A valine on a strand at the edge of the site offers a binder both a nonpolar side chain and backbone groups for hydrogen bonding. It belongs to an alpha/beta hydrolase fold-3 domain-containing protein from Alphaproteobacteria, possibly represented here by a single domain. All complexes are models, and every binding outcome is a prediction drawn from them, not a measurement.

Target sequence: MPGTRLGRIVAQVRAAALHLQVIAPTLGADPARFTVSGHSAGAHLASYLAARGAQEASPPALPALRGILMVSGIYDLAGIPGSFLKHEAEMSVEEAEAWSPLSSAQLPGPSRIITRGALETAPFHDQAEALGERIAGTGQPCMVRCEPGLNHLSIVLSLADPASALGGILSALSTG

Starting minibinder, 79 residues: MKVKWFVVLLDEDTDELSDLGPFDTYKEAKKAAKESGKEYNIFNITPKGELSEFEYTDNEEFLKRAIKKAKKKVKELKK

Here is the predicted structure of the unmutated complex.
């Protein structure tokens, strides 16, 4: 049941984030400073902490996020050749559309940064621009970046480096 | 209030910057940028007047200059 599995994964990610936010004060953390990041398929999942899937009849329960950093993400499941989510389970067009950020409602709340490496293939550039356009069209602030000299894998190393531009951006989303 | 879009262009022959806009849509801005035949950066301004980099070159020197020009353009449009 591929659409059921992806919807269940989204629900699990949301539940985990909500739980962490509830217990944050007992851990000495500030629930008002939650920022998330994700790379590739992880960027897709992170987006649903501030998005409502196209087939969700009711508003989902979502954490209060300060920011989301989406790195080299997959935002159109039907449009990316070789997507393991689609191919693993012979995902229907309806199920792919239900859980594609490009067909989902982008909700207000977090500051959003969408990025990808300059050396990545066209689908990563096209989908980052499309998602950014969708978010900006709602009047929400949204930055779309292109990281010099980085490809789909090397951009992860830049994210882990606090001296890099991308590492600094993640830190600023958390503190600012 | 609607988001606004701007383009900053680099003339490689003269090393001078120019700007296009404001545009009401990203597609209009992108089309104008492409038709210029010049290297470009695209920016948006939110209804609250916040400037954001949207589509930019990997040319870091141009990007820094383009951000400065875009900030000046935003101030001019608010007057």
């Amino acid at each position: 049941m591929p659409g059921t599995r992806l919807g269940r994964i989204v629900a699990q990610v949301r539940a985990a984030a909500l739980h962490l936010q509830v217990i944050a004060p007992t851990l000495g953390a500030d629930p008002a400073r939650f920022t998330v990041s994700g790379h590739s398929a992880g960027a897709h999942l992170a987006s649903y902490l501030a998005a409502r899937g196209a087939q969700e009849a009711s508003p989902p329960a979502l954490p209060a996020l300060r920011g989301i950093l989406m790195v080299s993400g997959i935002y159109d499941l039907a449009g990316i050749p070789g997507s393991f989510l689609k191919h693993e389970a012979e995902m229907s067009v309806e199920e792919a559309e239900a859980w594609s950020p490009l067909s989902s409602a982008q909700l207000p709340g977090p500051s959003r940064i969408i990025t990808r490496g300059a050396l990545e293939t066209a689908p990563f550039h096209d989908q980052a621009e499309a998602l950014g356009e969708r978010i900006a069209g709602t009047g929400q602030p949204c930055m779309v970046r292109c990281e010099p000299g980085l490809n789909h894998l090397s951009i992860v190393l830049s994210l882990a480096d606090p001296a890099s531009a991308l590492g600094g951006i993640l830190s600023a989303l958390s503190t600012g | 209030m609607k988001v606004k879009w701007f383009v900053v262009l680099l003339d490689e022959d003269t090393d001078e910057l120019s700007d296009l806009g404001p545009f009401d849509t990203y597609k209009e801005a992108k089309k104008a940028a492409k038709e210029s035949g010049k290297e470009y950066n695209i920016f948006n301004i939110t209804p609250k007047g916040e400037l954001s980099e949207f589509e930019y070159t990997d040319n870091e020197e141009f990007l820094k200059r383009a951000i400065k020009k875009a900030k000046k353009k935003v101030k001019e449009l608010k007057k």

That valine is Val144. The binder's fourth strand pairs with it, while the binder's first helix faces Glu129 and Glu133 on a target helix. Each design is compared with the template, the best sequence up to that point. All swaps are in the binder.

## Design 1: positions 56 and 58

Swapping tyrosine 56 to phenylalanine and aspartate 58 to serine scores below the template. In the starting binder's loop, Tyr56 lies against target Val144, Arg145 and Cys146 and hydrogen-bonds to the Cys146 backbone, while Asp58 rests on Pro148. The variant has no reliable placement, so the missing tyrosine hydroxyl is only a possible cause.

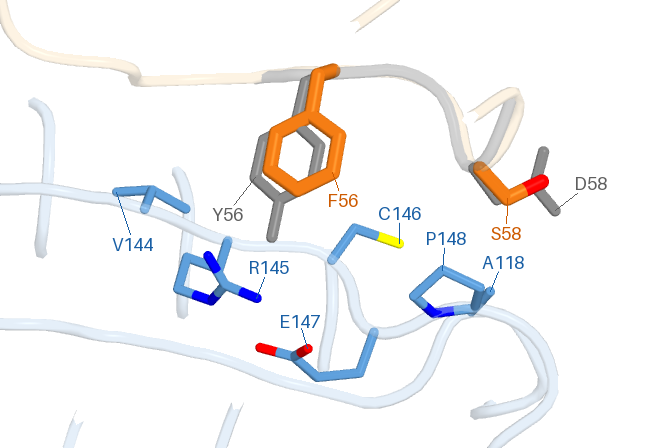
Tyrosine 56 to phenylalanine and aspartate 58 to serine, overlaid on the earlier pose near target Val144 to Pro148, with old side chains gray, new ones orange and target residues blue. In every panel, a dashed line is a polar contact in that particular model; only those that persist from model to model count as bonds in the text.

## Design 2: positions 26 and 55

Tyrosine 26 to phenylalanine, with glutamate 55 to serine, scores far above the template. On the first helix, Phe26 gives up a hydrogen bond to target Glu129 but packs against both Glu129 and Glu133. In the loop, Glu55 sat close to the like-charged Glu129; Ser55 instead forms backbone hydrogen bonds with target Arg116 and Val144 and touches Arg145.

Binder Ser52 also gains a bond to the target's Cys142 backbone, while Tyr56 loses its Arg145 contact and Cys146 bond. Relief of charge repulsion plausibly contributes, although neither swap is tested alone. Both pass into the new template.

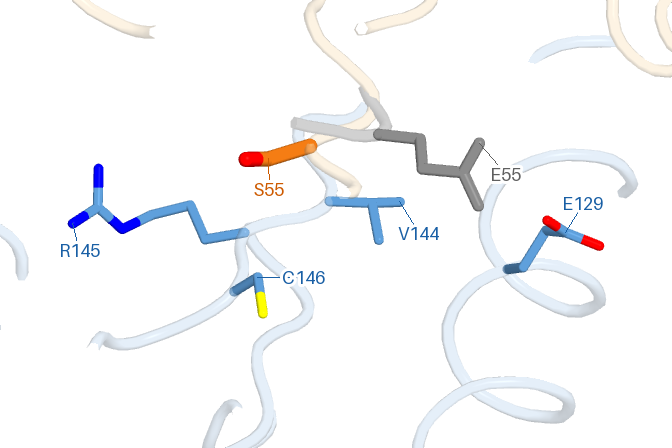
Glutamate 55 to serine, beside target Glu129, Val144, Arg145 and Cys146.

## Design 3: positions 52 and 53

Changing serine 52 to threonine and glutamate 53 to leucine is expected to hurt greatly. On the fourth strand, Thr52 keeps the bond to target Cys142 and adds packing there. Leu53 retains the backbone pairing with Val144, extends it to Cys142 and lies against Met143. These added contacts leave the drop unexplained.

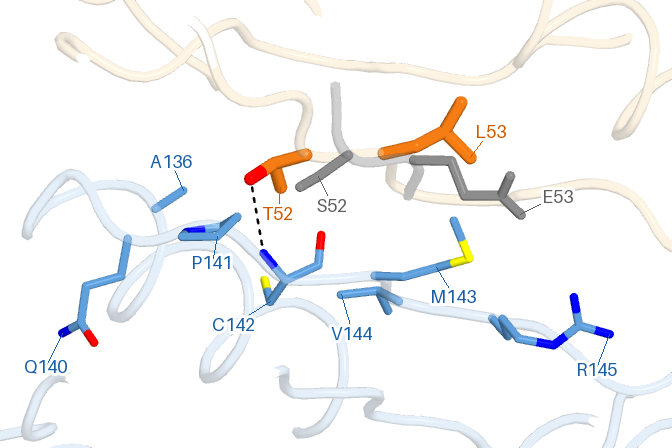
Serine 52 to threonine and glutamate 53 to leucine, along target Gln140 to Arg145.

## Design 4: positions 53 and 58

With glutamate 53 to glycine and aspartate 58 to asparagine, the design scores well below the template. Gly53 pairs with the target backbone at Cys142 as well as Val144. However, Asn58 touches only Pro148, where aspartate also reached Ala118, and binder Ser55 loses its bond to Arg116. Glycine's flexibility may also weaken the strand.

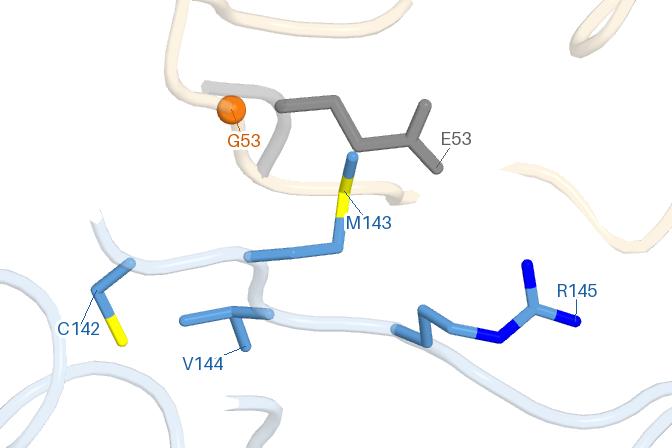
Glutamate 53 to glycine, opposite target Cys142 to Arg145.

## Design 5: positions 30 and 58

A large penalty is predicted for lysine 30 to phenylalanine with aspartate 58 to tyrosine. Lys30, on the first helix, forms a salt bridge with target Glu129, and Asp58 contacts Ala118 and Pro148. The variant's position is uncertain. Phenylalanine cannot supply the salt bridge, but the bulkier loop residue could also be responsible.

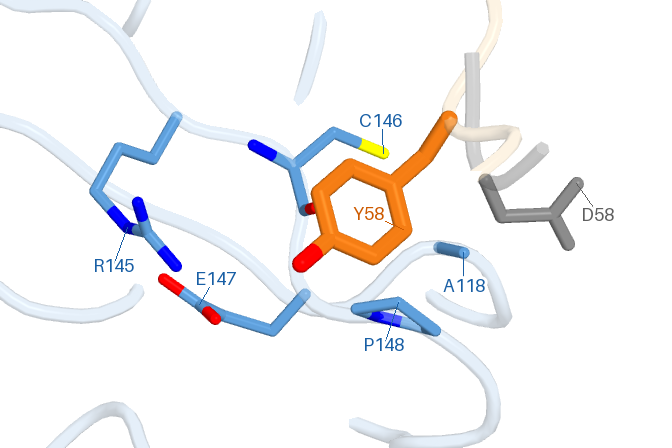
Aspartate 58 to tyrosine, superimposed on the earlier pose near target Ala118 and Pro148.

## Design 6: positions 27 and 53

Lysine 27 to histidine and glutamate 53 to tyrosine together score far below the template. Lys27 only grazes target Glu133, and histidine makes no lasting contact. Tyr53 adds packing on Met143 and backbone pairing with Cys142, but binder Ser55 releases Arg116 and Asp58 leaves Ala118. Losses along this loop may outweigh the gains on the strand.

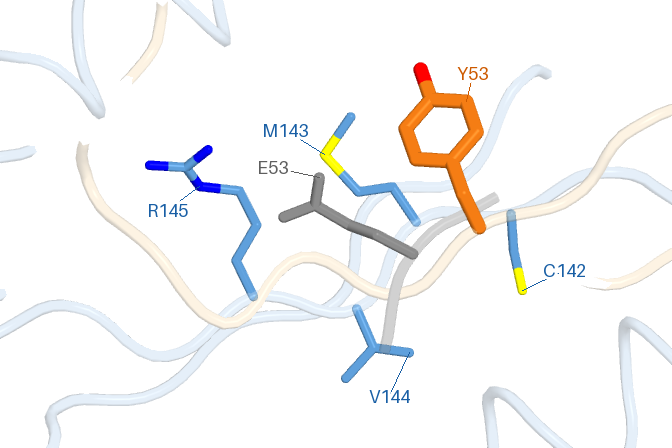
Glutamate 53 to tyrosine, facing target Cys142 to Arg145.

## Design 7: positions 26 and 27

The swaps phenylalanine 26 to methionine and lysine 27 to arginine are expected to hurt substantially. Met26 still meets target Glu129 and Glu133, and Arg27, like lysine, scarcely reaches Glu133. Binder Trp5 gains contact with Glu133 while Thr46 loses Pro141. A rigid ring may suit position 26 better than a flexible chain, but such modest contact changes do not account for the size of the drop.

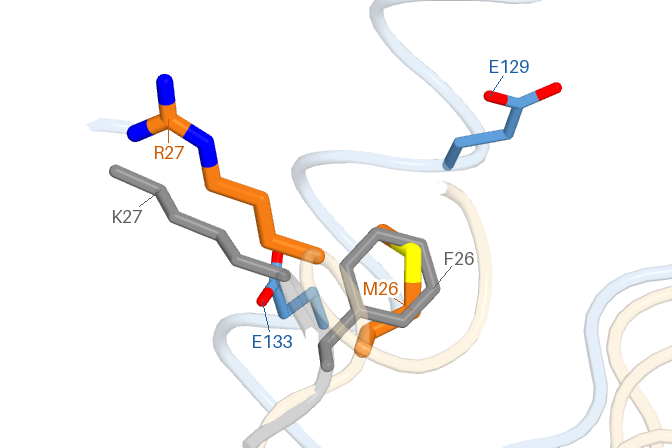
Phenylalanine 26 to methionine and lysine 27 to arginine, beside target Glu129 and Glu133.

## Design 8: positions 26 and 53

Combining phenylalanine 26 to tryptophan with glutamate 53 to lysine puts the score far below the template. The model finds no dependable arrangement for the complex. The larger ring could crowd target Glu129 and Glu133, where phenylalanine sits, or lysine could be repelled by Arg145, next to the strand's pairing with Val144.

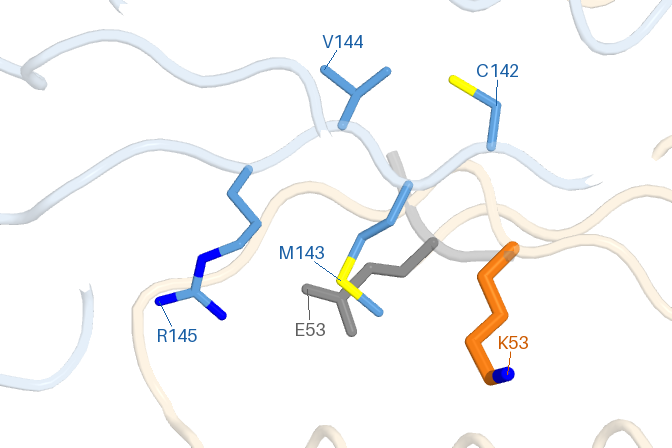
Glutamate 53 to lysine, with target Cys142 to Arg145.

## Design 9: positions 46 and 54

Threonine 46 to tyrosine, alongside phenylalanine 54 to tyrosine, is expected to hurt badly. In the template, Thr46 on the third strand rests on the target loop at Gly139 and Pro141. Phe54, on the fourth, fits against Gly132, Glu133 and Val144. The variant does not dock convincingly, perhaps because one of these spots lacks room for the added bulk.

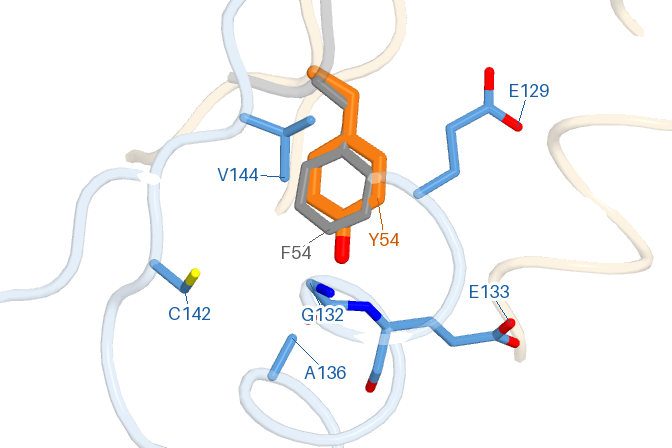
Phenylalanine 54 to tyrosine, among target Glu129, Gly132, Glu133 and Val144.

## Design 10: positions 44 and 53

Swapping asparagine 44 to phenylalanine and glutamate 53 to glutamine scores above the template. On the third strand, Asn44 hardly reaches target Ala136 and Cys142, whereas Phe44 packs against both, along with Gln140 and Pro141. Gln53 keeps the Val144 pairing and adds contact with Met143.

Binder Phe54 gains contact with Glu129 and Ser52 with Cys142, while Pro47 leaves Gly139. Covering a largely nonpolar patch with a ring is a plausible benefit, though glutamine may share the credit. Both swaps are carried forward.

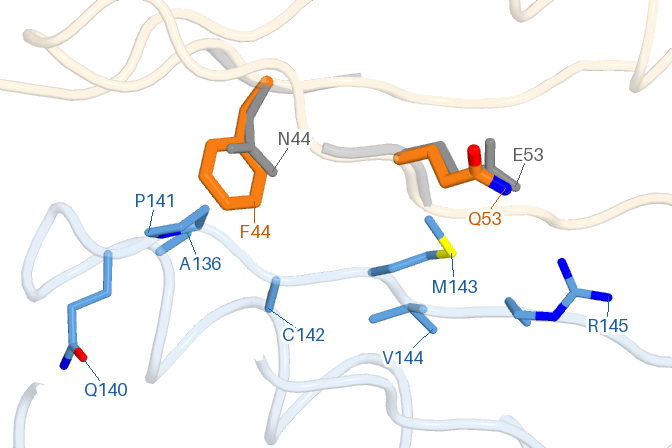
Asparagine 44 to phenylalanine and glutamate 53 to glutamine, near target Ala136 and Gln140 to Arg145.

## Design 11: positions 50 and 53

The design with glutamate 50 to proline and glutamine 53 to phenylalanine scores much below the template. Glu50 had rested on target Pro141, and Gln53 had touched Met143 and paired with Val144. No trustworthy pose emerges to show what replaces these contacts. Proline lacks a backbone NH and could distort the fourth strand, but the ring may also be at fault.

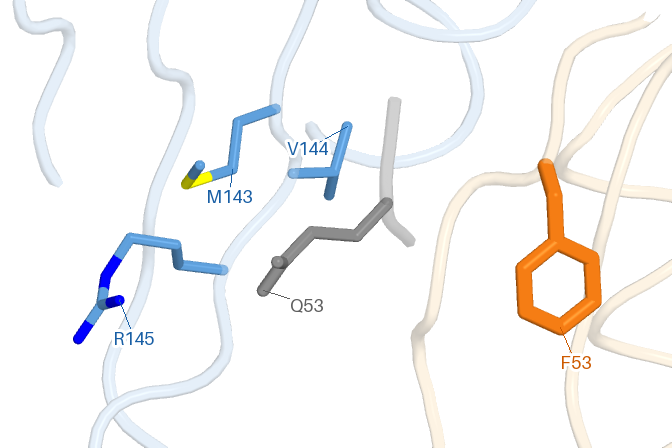
Glutamine 53 to phenylalanine, placed on the earlier pose by target Met143, Val144 and Arg145.

## Design 12: positions 3 and 52

Valine 3 to proline with serine 52 to glycine is expected to help. Near the binder's N-terminus, Pro3 touches target Ala136 just as valine did. Gly52 gives up serine's hydrogen bond and most of its packing with Cys142, while neighbouring Gln53 gains a backbone bond to that residue. Binder Ser55 loses contact with Arg145, and Glu60 with Pro148.

Removing the serine side chain may let the strands pair more closely, though the same Cys142 pairing also appears in lower-scoring designs. Both swaps join the template.

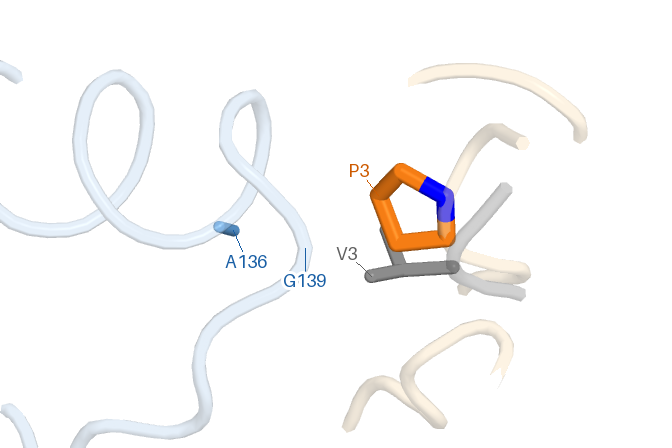
Valine 3 to proline, next to target Ala136 and Gly139.

## Design 13: positions 50 and 54

Glutamate 50 to arginine and phenylalanine 54 to histidine bring the score far below the template. Glu50 contacts target Pro141, and Phe54 sits against Glu129, Gly132 and Val144; the variant cannot be placed with confidence. As with the earlier tyrosine, a more polar ring may suit position 54 poorly, although both designs include a second swap.

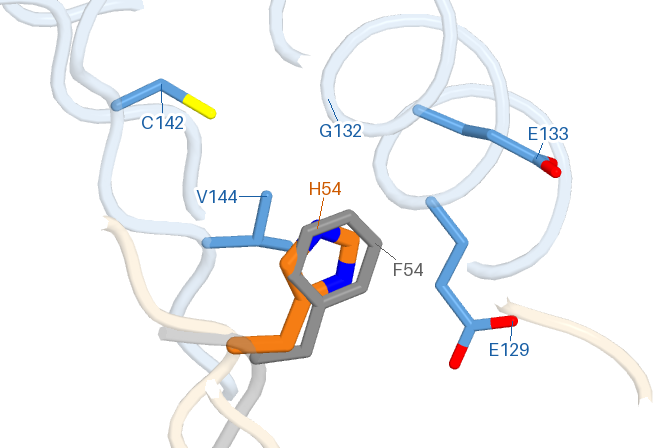
Phenylalanine 54 to histidine, near target Glu129, Gly132 and Val144.

## Design 14: positions 3 and 56

Changing proline 3 to methionine and tyrosine 56 to histidine is expected to hurt considerably. Met3 keeps the contact with target Ala136. Tyr56 by now packs against Glu129 and hydrogen-bonds to it, and histidine does the same. Binder Pro47, Phe54 and Ser55 even gain contacts, so the interface offers no clear explanation.

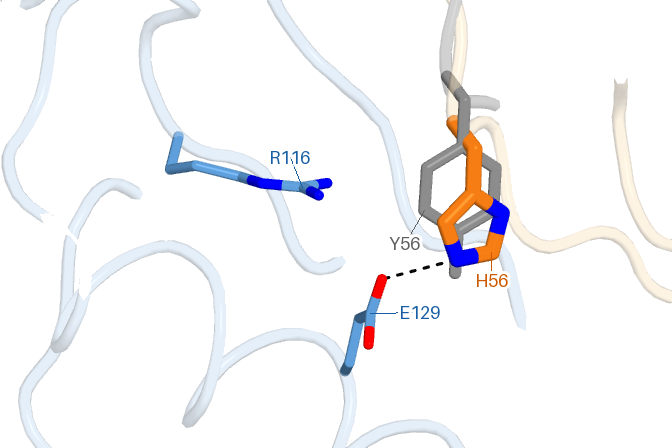
Tyrosine 56 to histidine, with target Arg116 and Glu129.

## Design 15: positions 46 and 53

Threonine 46 to serine, paired with glutamine 53 to phenylalanine, scores far below the template. Thr46 rests on target Gly139, Gln140 and Pro141, a loop that serine only brushes, and binder Pro3 loses Ala136. Phe53 preserves the backbone pairing and Met143 contact and adds Arg145, while Lys30, Pro47 and Phe54 also gain packing. Threonine's methyl group may matter, but phenylalanine at position 53 has already appeared in another low-scoring design.

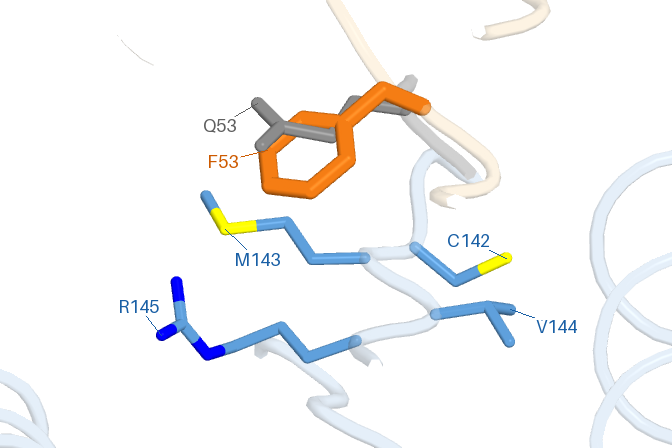
Glutamine 53 to phenylalanine, alongside target Cys142 to Arg145.

## Design 16: positions 55 and 56

With serine 55 to threonine and tyrosine 56 to phenylalanine, the design scores below the template. Thr55 maintains the backbone bond to target Val144. Phe56 still lies against Glu129 but cannot hydrogen-bond to it, and a new salt bridge from binder Lys27 to Glu133 does not restore the score. Both designs containing Phe56 fall, which suggests a role for the hydroxyl without isolating it.

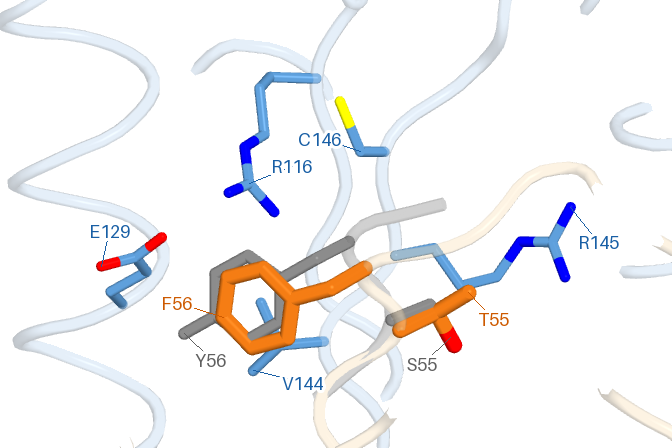
Serine 55 to threonine and tyrosine 56 to phenylalanine, near target Arg116, Glu129 and Val144 to Cys146.

## The resulting binder

Design 12 is the best overall and scores far above the start, with a confidently modelled interface. It carries Pro3, Phe26, Phe44, Gly52, Gln53 and Ser55.

Final sequence: MKPKWFVVLLDEDTDELSDLGPFDTFKEAKKAAKESGKEYNIFFITPKGELGQFSYTDNEEFLKRAIKKAKKKVKELKK

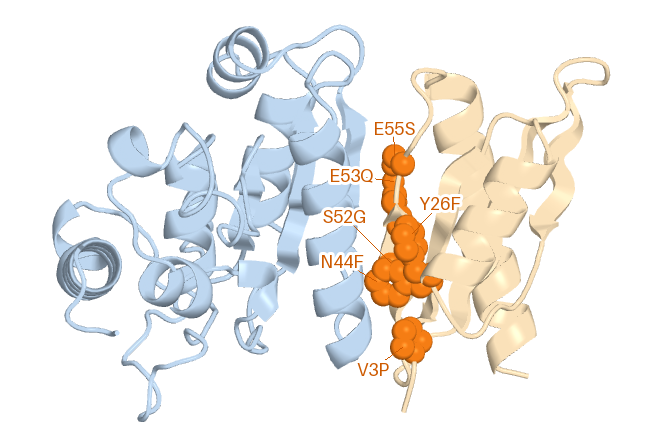
The final complex, with the target pale blue, the binder pale orange and side chains that differ from the start as orange spheres.

The predictions favor a binder that pairs its backbone with target Cys142 and Val144 through positions 53 and 55, with glycine at 52, glutamine at 53 and a small, uncharged serine at 55. Phenylalanines supply much of the packing: Phe26 on Glu129 and Glu133, Phe44 on Ala136, Pro141 and Cys142, and Phe54 on Glu129, Gly132 and Val144. Binder Pro3 and Trp5 cover Ala136, Thr46 and Glu50 meet the loop around Pro141, and Asp58 touches Pro148. Target Glu129 is best matched by a positive charge at 30 and tyrosine's hydrogen bond at 56.

The models argue against an acid at 55 near Glu129, polar rings at 54, methionine or tryptophan at 26, larger or smaller residues at 46, and bulky nonpolar side chains at 53. Because every swap comes with a partner, these preferences are inferences, and extra contacts alone do not promise stronger predicted binding.